The binder covers a mostly helical surface of an antitoxin from Bacteroidota, where aliphatic side chains lie among serines, threonines and acidic residues. The binder is a nanobody (VHH) that meets this surface with its three CDR loops and part of its framework. All structures and outcomes here are computed, so read every effect on binding as a prediction rather than a measurement.

Target sequence: MNWQEYIDSNPEIMYGKPVLKGTRIPVDLIIEKLSLGETIEELLAAYPTISRDKILACLAYATAITVSD

Starting nanobody: QVQLQESGGGLVQAGGSLRLSCAASGNLSGVVIMGWYRQAPGKERELVAGISPTGITLYADSVKGRFTISRDNAKNTVYLQMNSLKPEDTAVYYCAVLLLLRGRGPTLYHYWGQGTQVTVSS

Predicted structure:
């Protein structure tokens, strides 16, 4: 999965905070909800402007930024 | 604190199969994803496959269609079925869990297993 296709992390936009493209939804918000056990179905219901692929991109992003830690 | 107990691995001929397993224990509050990374000598550690507690899966492009990750929630255990193995799959495979820790602000952190060697001979 190419998460860059779904995530906007321009340093000049929102302090460089990554957001899902076409929305103002922060990637870290989605990661937080997943860590609390929310299902993909619950997230899609709560955020009508996101998709399954955008949620998967948040997970791919989280794994990519933490691999070298 | 999280403890990971991994098993599987070994030596196999190209085209063969192996199954890895990893059991997690300890404080599993805040799990985002659990699965396997691998690292070959002289290369960077890379994600192989991961699965969330609610069943969302990720795969590296190089293993899609050959590897399958699955979970047993009752045992807090994940399995990696590795089929059609190639010499390029030779690496140390690390079980890992990615958590969101909230103590002094939200921080993503990996806990790592000790690793198991997978060797695929040609």

Numbering runs sequentially along each chain, with no antibody scheme. Edits are always to the binder, and each round starts from the best design so far.

Round 1 makes L98→F + L108→N in CDR3, and predicted affinity falls sharply. Binder L98 lies against target A62, T63 and T66, whereas phenylalanine keeps only A62. Binder L108 covers target I31, A62 and T66, whereas asparagine just grazes I65. The leucines seem to fit this patch better than a rigid ring paired with a polar amide.

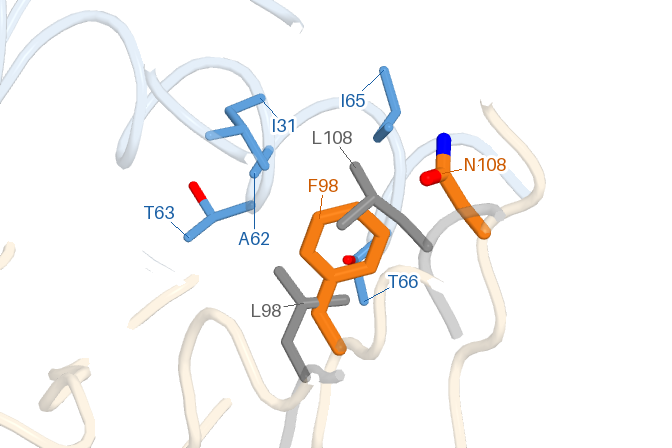
L98→F + L108→N near target I31, A62, T63, I65 and T66, with old side chains in gray, new ones in orange and target residues in blue. The close-ups each come from a single predicted structure, whose polar contacts are dashed; only those that persist from model to model count as bonds in the text.

In round 2, R102→K + L108→D in CDR3 is predicted to be very damaging. Lysine loses the arginine's hydrogen bond to target S35, and aspartate retains only a faint contact with target T66. A carboxylate probably suits the nonpolar surface of target I31 and A62 poorly, though either edit could contribute.

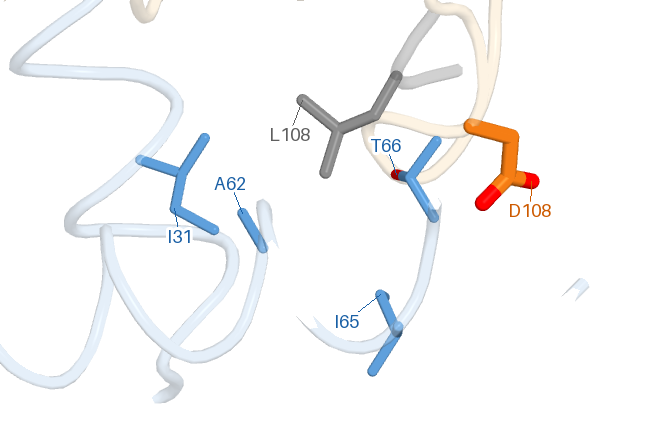
L108→D beside target I31, A62, I65 and T66.

Round 3 brings G30→Y + I33→Q to CDR1, and the predicted effect is negative. Tyrosine reaches target L36 and glutamine hydrogen-bonds to target T63, where the old residues made only light contact. However, binder L98 loses T63, and binder H110 loses its bond to the backbone of target T66. The new contacts may come at CDR3's expense.

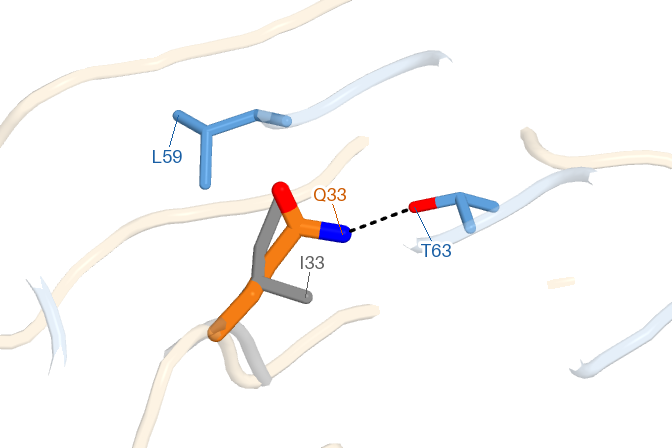
I33→Q with target L59 and T63.

With G30→T + I56→T in round 4, predicted binding is weaker. Binder position 30 still only brushes target S35. In CDR2, I56 rests on target I40, L56 and L59, but threonine keeps just I40. It is plausibly too short and polar for this hydrophobic cluster.

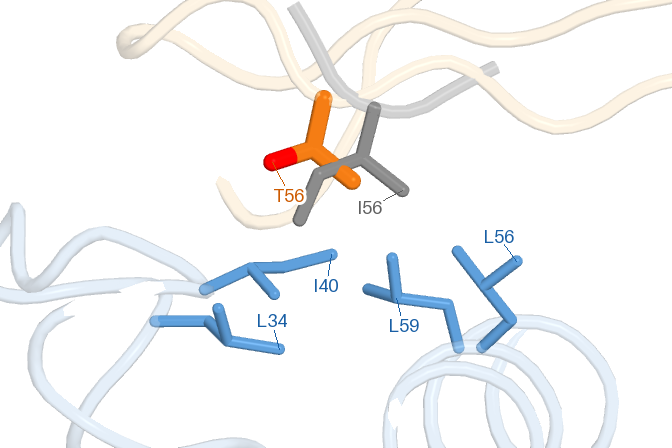
I56→T among target L34, I40, L56 and L59.

Round 5, G30→S + L98→W, is predicted to be damaging. Serine skims target S35 much as glycine does. Tryptophan keeps target T63 but gives up A62 and T66, and binder H110 stops hydrogen-bonding to T66. The large ring may prevent CDR3 from settling against the helix.

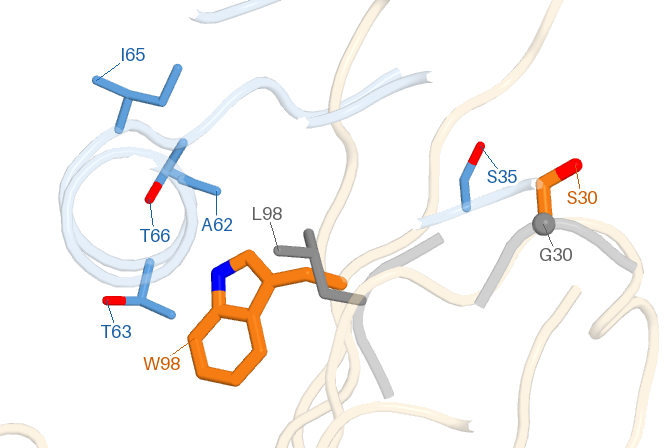
G30→S + L98→W with target S35, A62, T63, I65 and T66.

Round 6 pairs G30→E + V31→I in CDR1, and predicted affinity falls. Glutamate gains contact with target L36, position 31 stays at the fringe of the interface, and binder V32 loses target S35. These small shifts do not clearly explain the result.

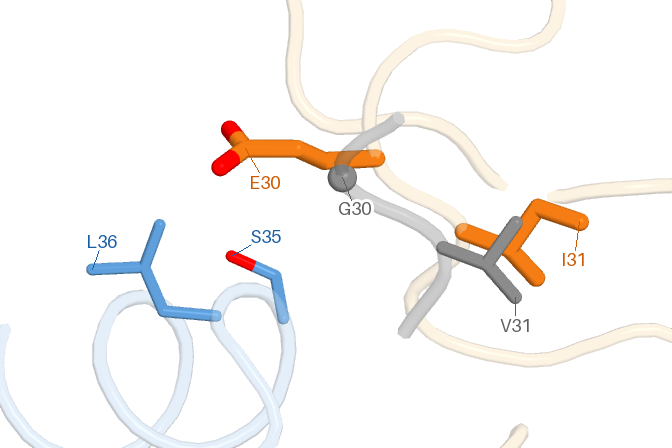
G30→E + V31→I next to target S35 and L36.

For I56→T + L98→F in round 7, the predicted effect is strongly negative. The variant cannot be placed reliably on the target, so its contacts are unknown. Each edit shed nonpolar contact in an earlier round, and together they may loosen both CDR2 and CDR3.

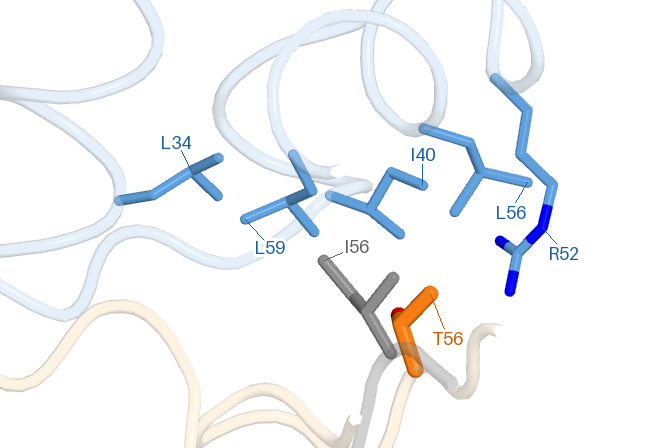
I56→T, overlaid on the earlier design's pose, with target L34, I40, R52, L56 and L59.

Round 8 makes L98→I + L108→D, and predicted binding is weaker. Isoleucine holds target T63 and T66 but not A62, while aspartate makes no lasting contact. Binder framework residue Y37 gains a hydrogen bond to the backbone of target T63, apparently too little to replace the leucines' packing.

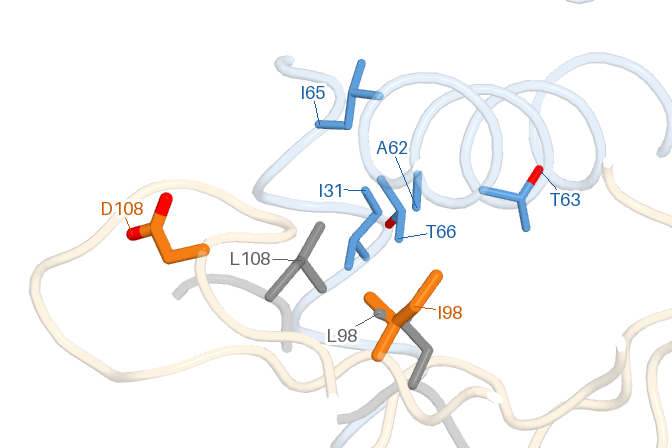
L98→I + L108→D facing target I31, A62, T63, I65 and T66.

After L58→K + L108→P in round 9, predicted affinity falls steeply. No dependable model of the complex emerges, so any explanation is tentative. Lysine would put a charge where CDR2's L58 meets target L59 and A60, and proline could bend CDR3 while removing the leucine's reach.

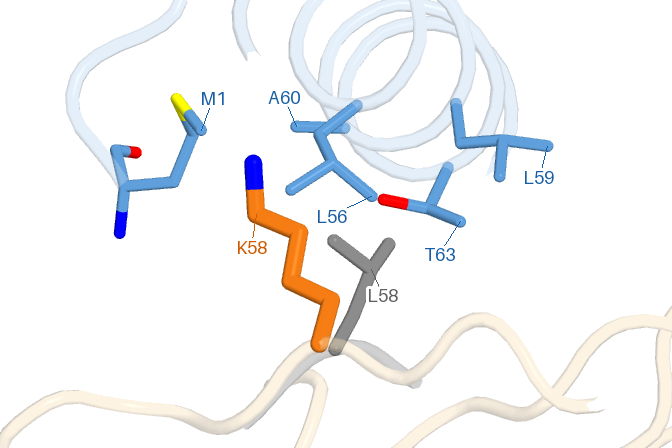
L58→K, superimposed on the earlier design's pose, with target M1, L56, L59, A60 and T63.

Round 10, G30→N + I56→L, is predicted to be advantageous. Asparagine lightly touches target L36 as well as S35, and leucine meets the same target I40, L56 and L59 as isoleucine. Its different branching may fit better, but the contacts neither explain the gain nor assign it to one edit. Both edits are carried forward.

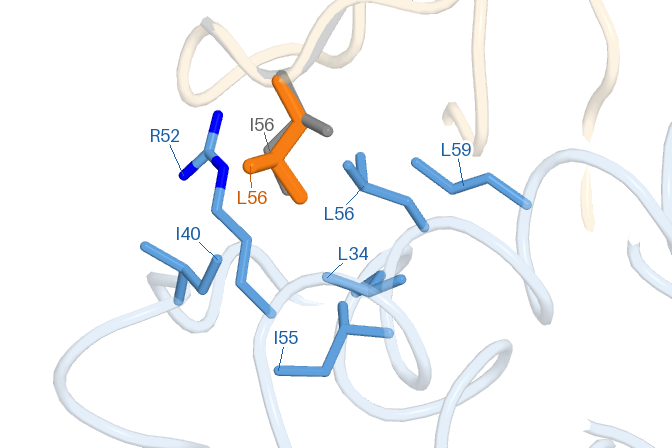
I56→L among target L34, I40, I55, L56 and L59.

Round 11 makes S52→T + Y109→R, and predicted affinity rises. In CDR2, threonine reaches target L59, which serine does not, perhaps through its extra methyl group. Binder I33 also gains L59, while binder L58 loses target L56. Neither residue at CDR3 position 109 contacts the target steadily, though an indirect effect is possible. This becomes the best design so far.

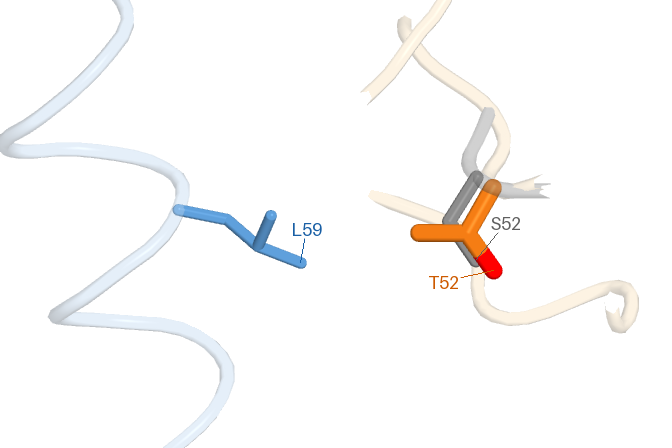
S52→T beside target L59.

In round 12, V32→F + L100→T is predicted to be highly damaging. In CDR1, phenylalanine spreads beyond valine's contact with target I31 to L34, S35, L59 and A62. In CDR3, threonine gives up most of the leucine's contact with target E32 and S35, and binder L98 loses target A62 and T66. The ring may displace CDR3, or threonine may simply be too small.

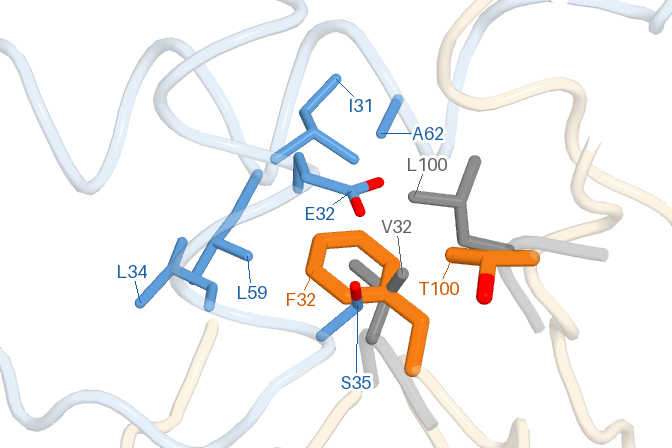
V32→F + L100→T with target I31, E32, L34, S35, L59 and A62.

Round 13 changes CDR2 with T54→E + L56→I, and the predicted effect is negative. Glutamate touches the same target loop residues as threonine, G37 and T39, while isoleucine keeps target I40 but loses L56 and L59. Reduced packing could be responsible, as could repulsion between the glutamate and nearby target E38.

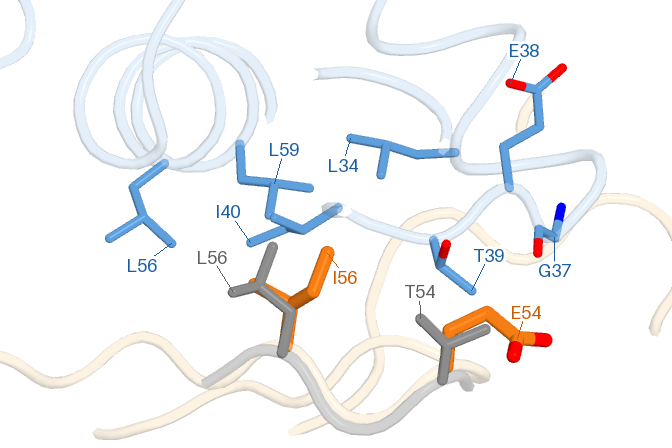
T54→E + L56→I near target G37, E38, T39, I40, L56 and L59.

With L100→Y + H110→Q in round 14, predicted binding is stronger. Tyrosine preserves the contacts with target E32 and S35, extends to I31 and D28, and hydrogen-bonds to D28. A ring tipped with a hydroxyl seems well matched to this partly nonpolar, partly acidic patch. Glutamine gives up the histidine's hydrogen bonds to target T66, while binder framework residue W112 gains one to the backbone of target D69. The two CDR3 edits are not tested separately, and both join the best design so far.

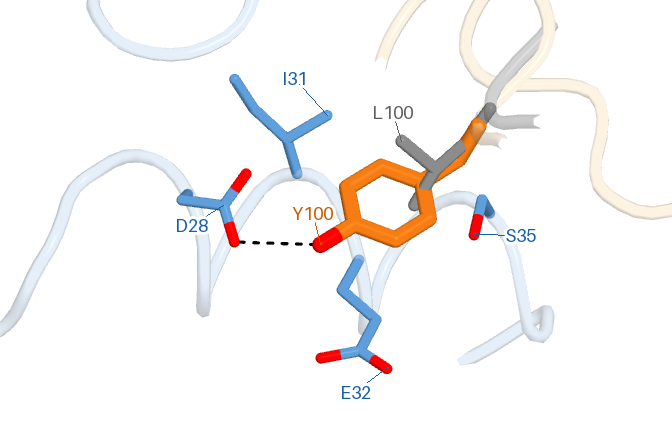
L100→Y with target D28, I31, E32 and S35.

Round 15 introduces V31→H + Y100→K, and predicted binding is far weaker. The modeled placement is too uncertain for contacts to be read. Binder V31 is peripheral, so losing the tyrosine's packing and hydrogen bond is a plausible cause, even though lysine might seem to complement target D28 and E32. The histidine may also contribute.

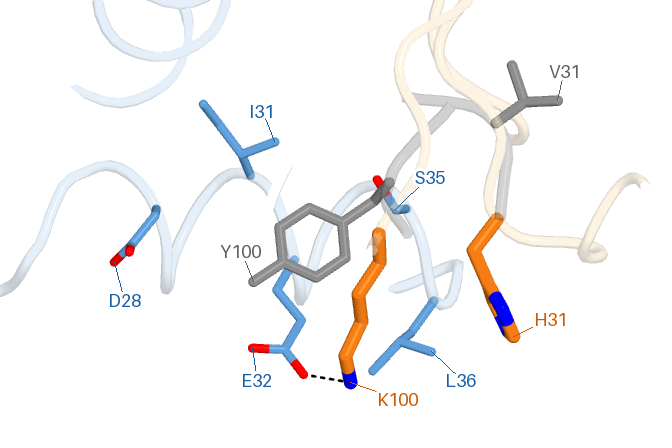
V31→H + Y100→K near target D28, I31, E32, S35 and L36.

For I33→S + L98→I in round 16, the predicted effect is markedly negative. Serine only skims target L59 and T63, where binder I33 sits closely. Position 98 trades target A62 for T63, and the framework loses R45's contact with target V67 and W112's bond to target D69. Less nonpolar bulk and altered branching may together unseat the binder.

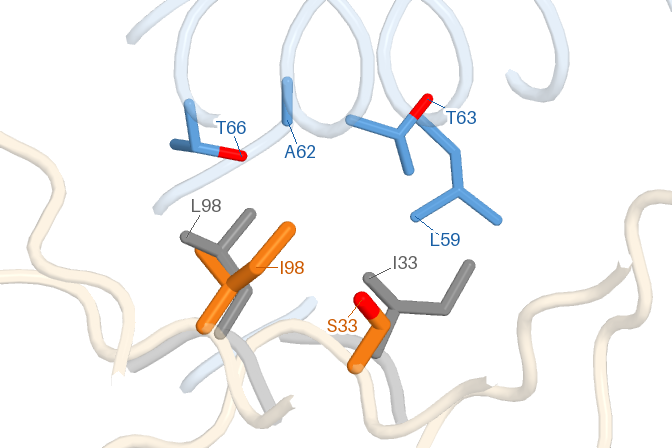
I33→S + L98→I against target L59, A62, T63 and T66.

Round 17, L56→I + T107→H, is predicted to be tolerated, with affinity about unchanged. Isoleucine keeps target L59 and exchanges target L56 for I40, while CDR3 position 107 grazes target D28 either way. This suggests that position 56 accepts either isomer and that T54→E is the likelier problem in round 13. Neither edit is kept.

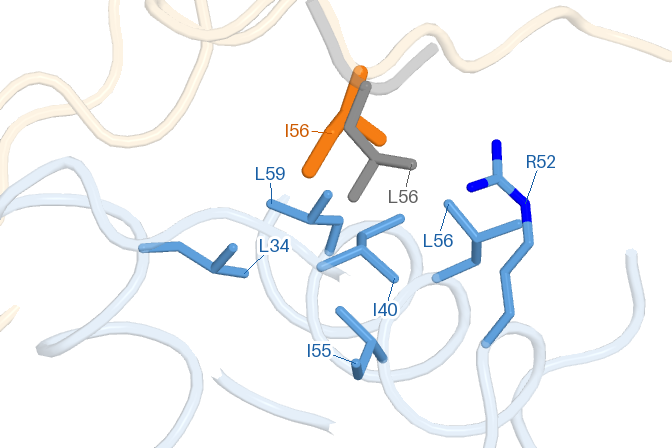
L56→I among target L34, I40, I55, L56 and L59.

The overall best design comes from round 14 and carries G30→N + S52→T + I56→L + L100→Y + Y109→R + H110→Q. Its predicted binding is much stronger than the starting nanobody's, and its interface is modeled with confidence.

Final nanobody: QVQLQESGGGLVQAGGSLRLSCAASGNLSNVVIMGWYRQAPGKERELVAGITPTGLTLYADSVKGRFTISRDNAKNTVYLQMNSLKPEDTAVYYCAVLLYLRGRGPTLRQYWGQGTQVTVSS

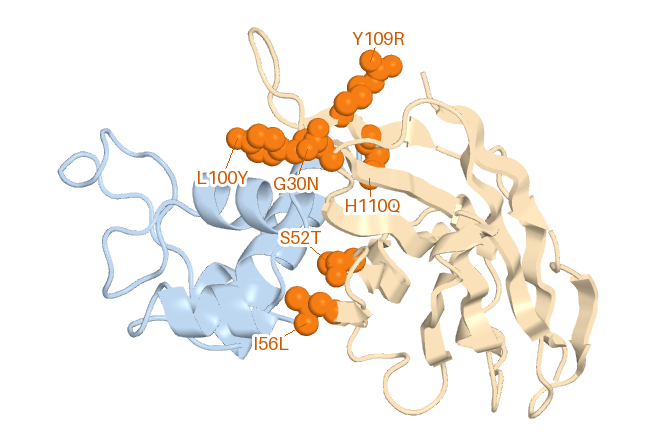
The whole final complex, with the target in pale blue, the binder in pale orange and side chains that differ from the start as orange spheres.

Against this target, the predictions favor medium-sized aliphatic side chains along the helix spanning target L59 to T66. Binder L98 and L108 cover the region around target A62 and T66. Binder I33, T52, L58 and a leucine or isoleucine at 56 surround target L59. At the acidic edge, the favored design places binder Y100 against target D28 and I31, and binder R102 in a salt bridge with target E32. The framework contributes too, with binder L47 on target T63 and binder Y37, R45 and W112 around target V67.

Because the edits come in pairs, preferences at single positions remain inferences. The predictions disfavor designs with aromatic residues or isoleucine at binder position 98, asparagine, aspartate or proline at 108, polar side chains at 33, 56 or 58, glutamate at 54, and threonine or lysine at 100. They also disfavor extra CDR1 contacts that come with a loss of CDR3 packing.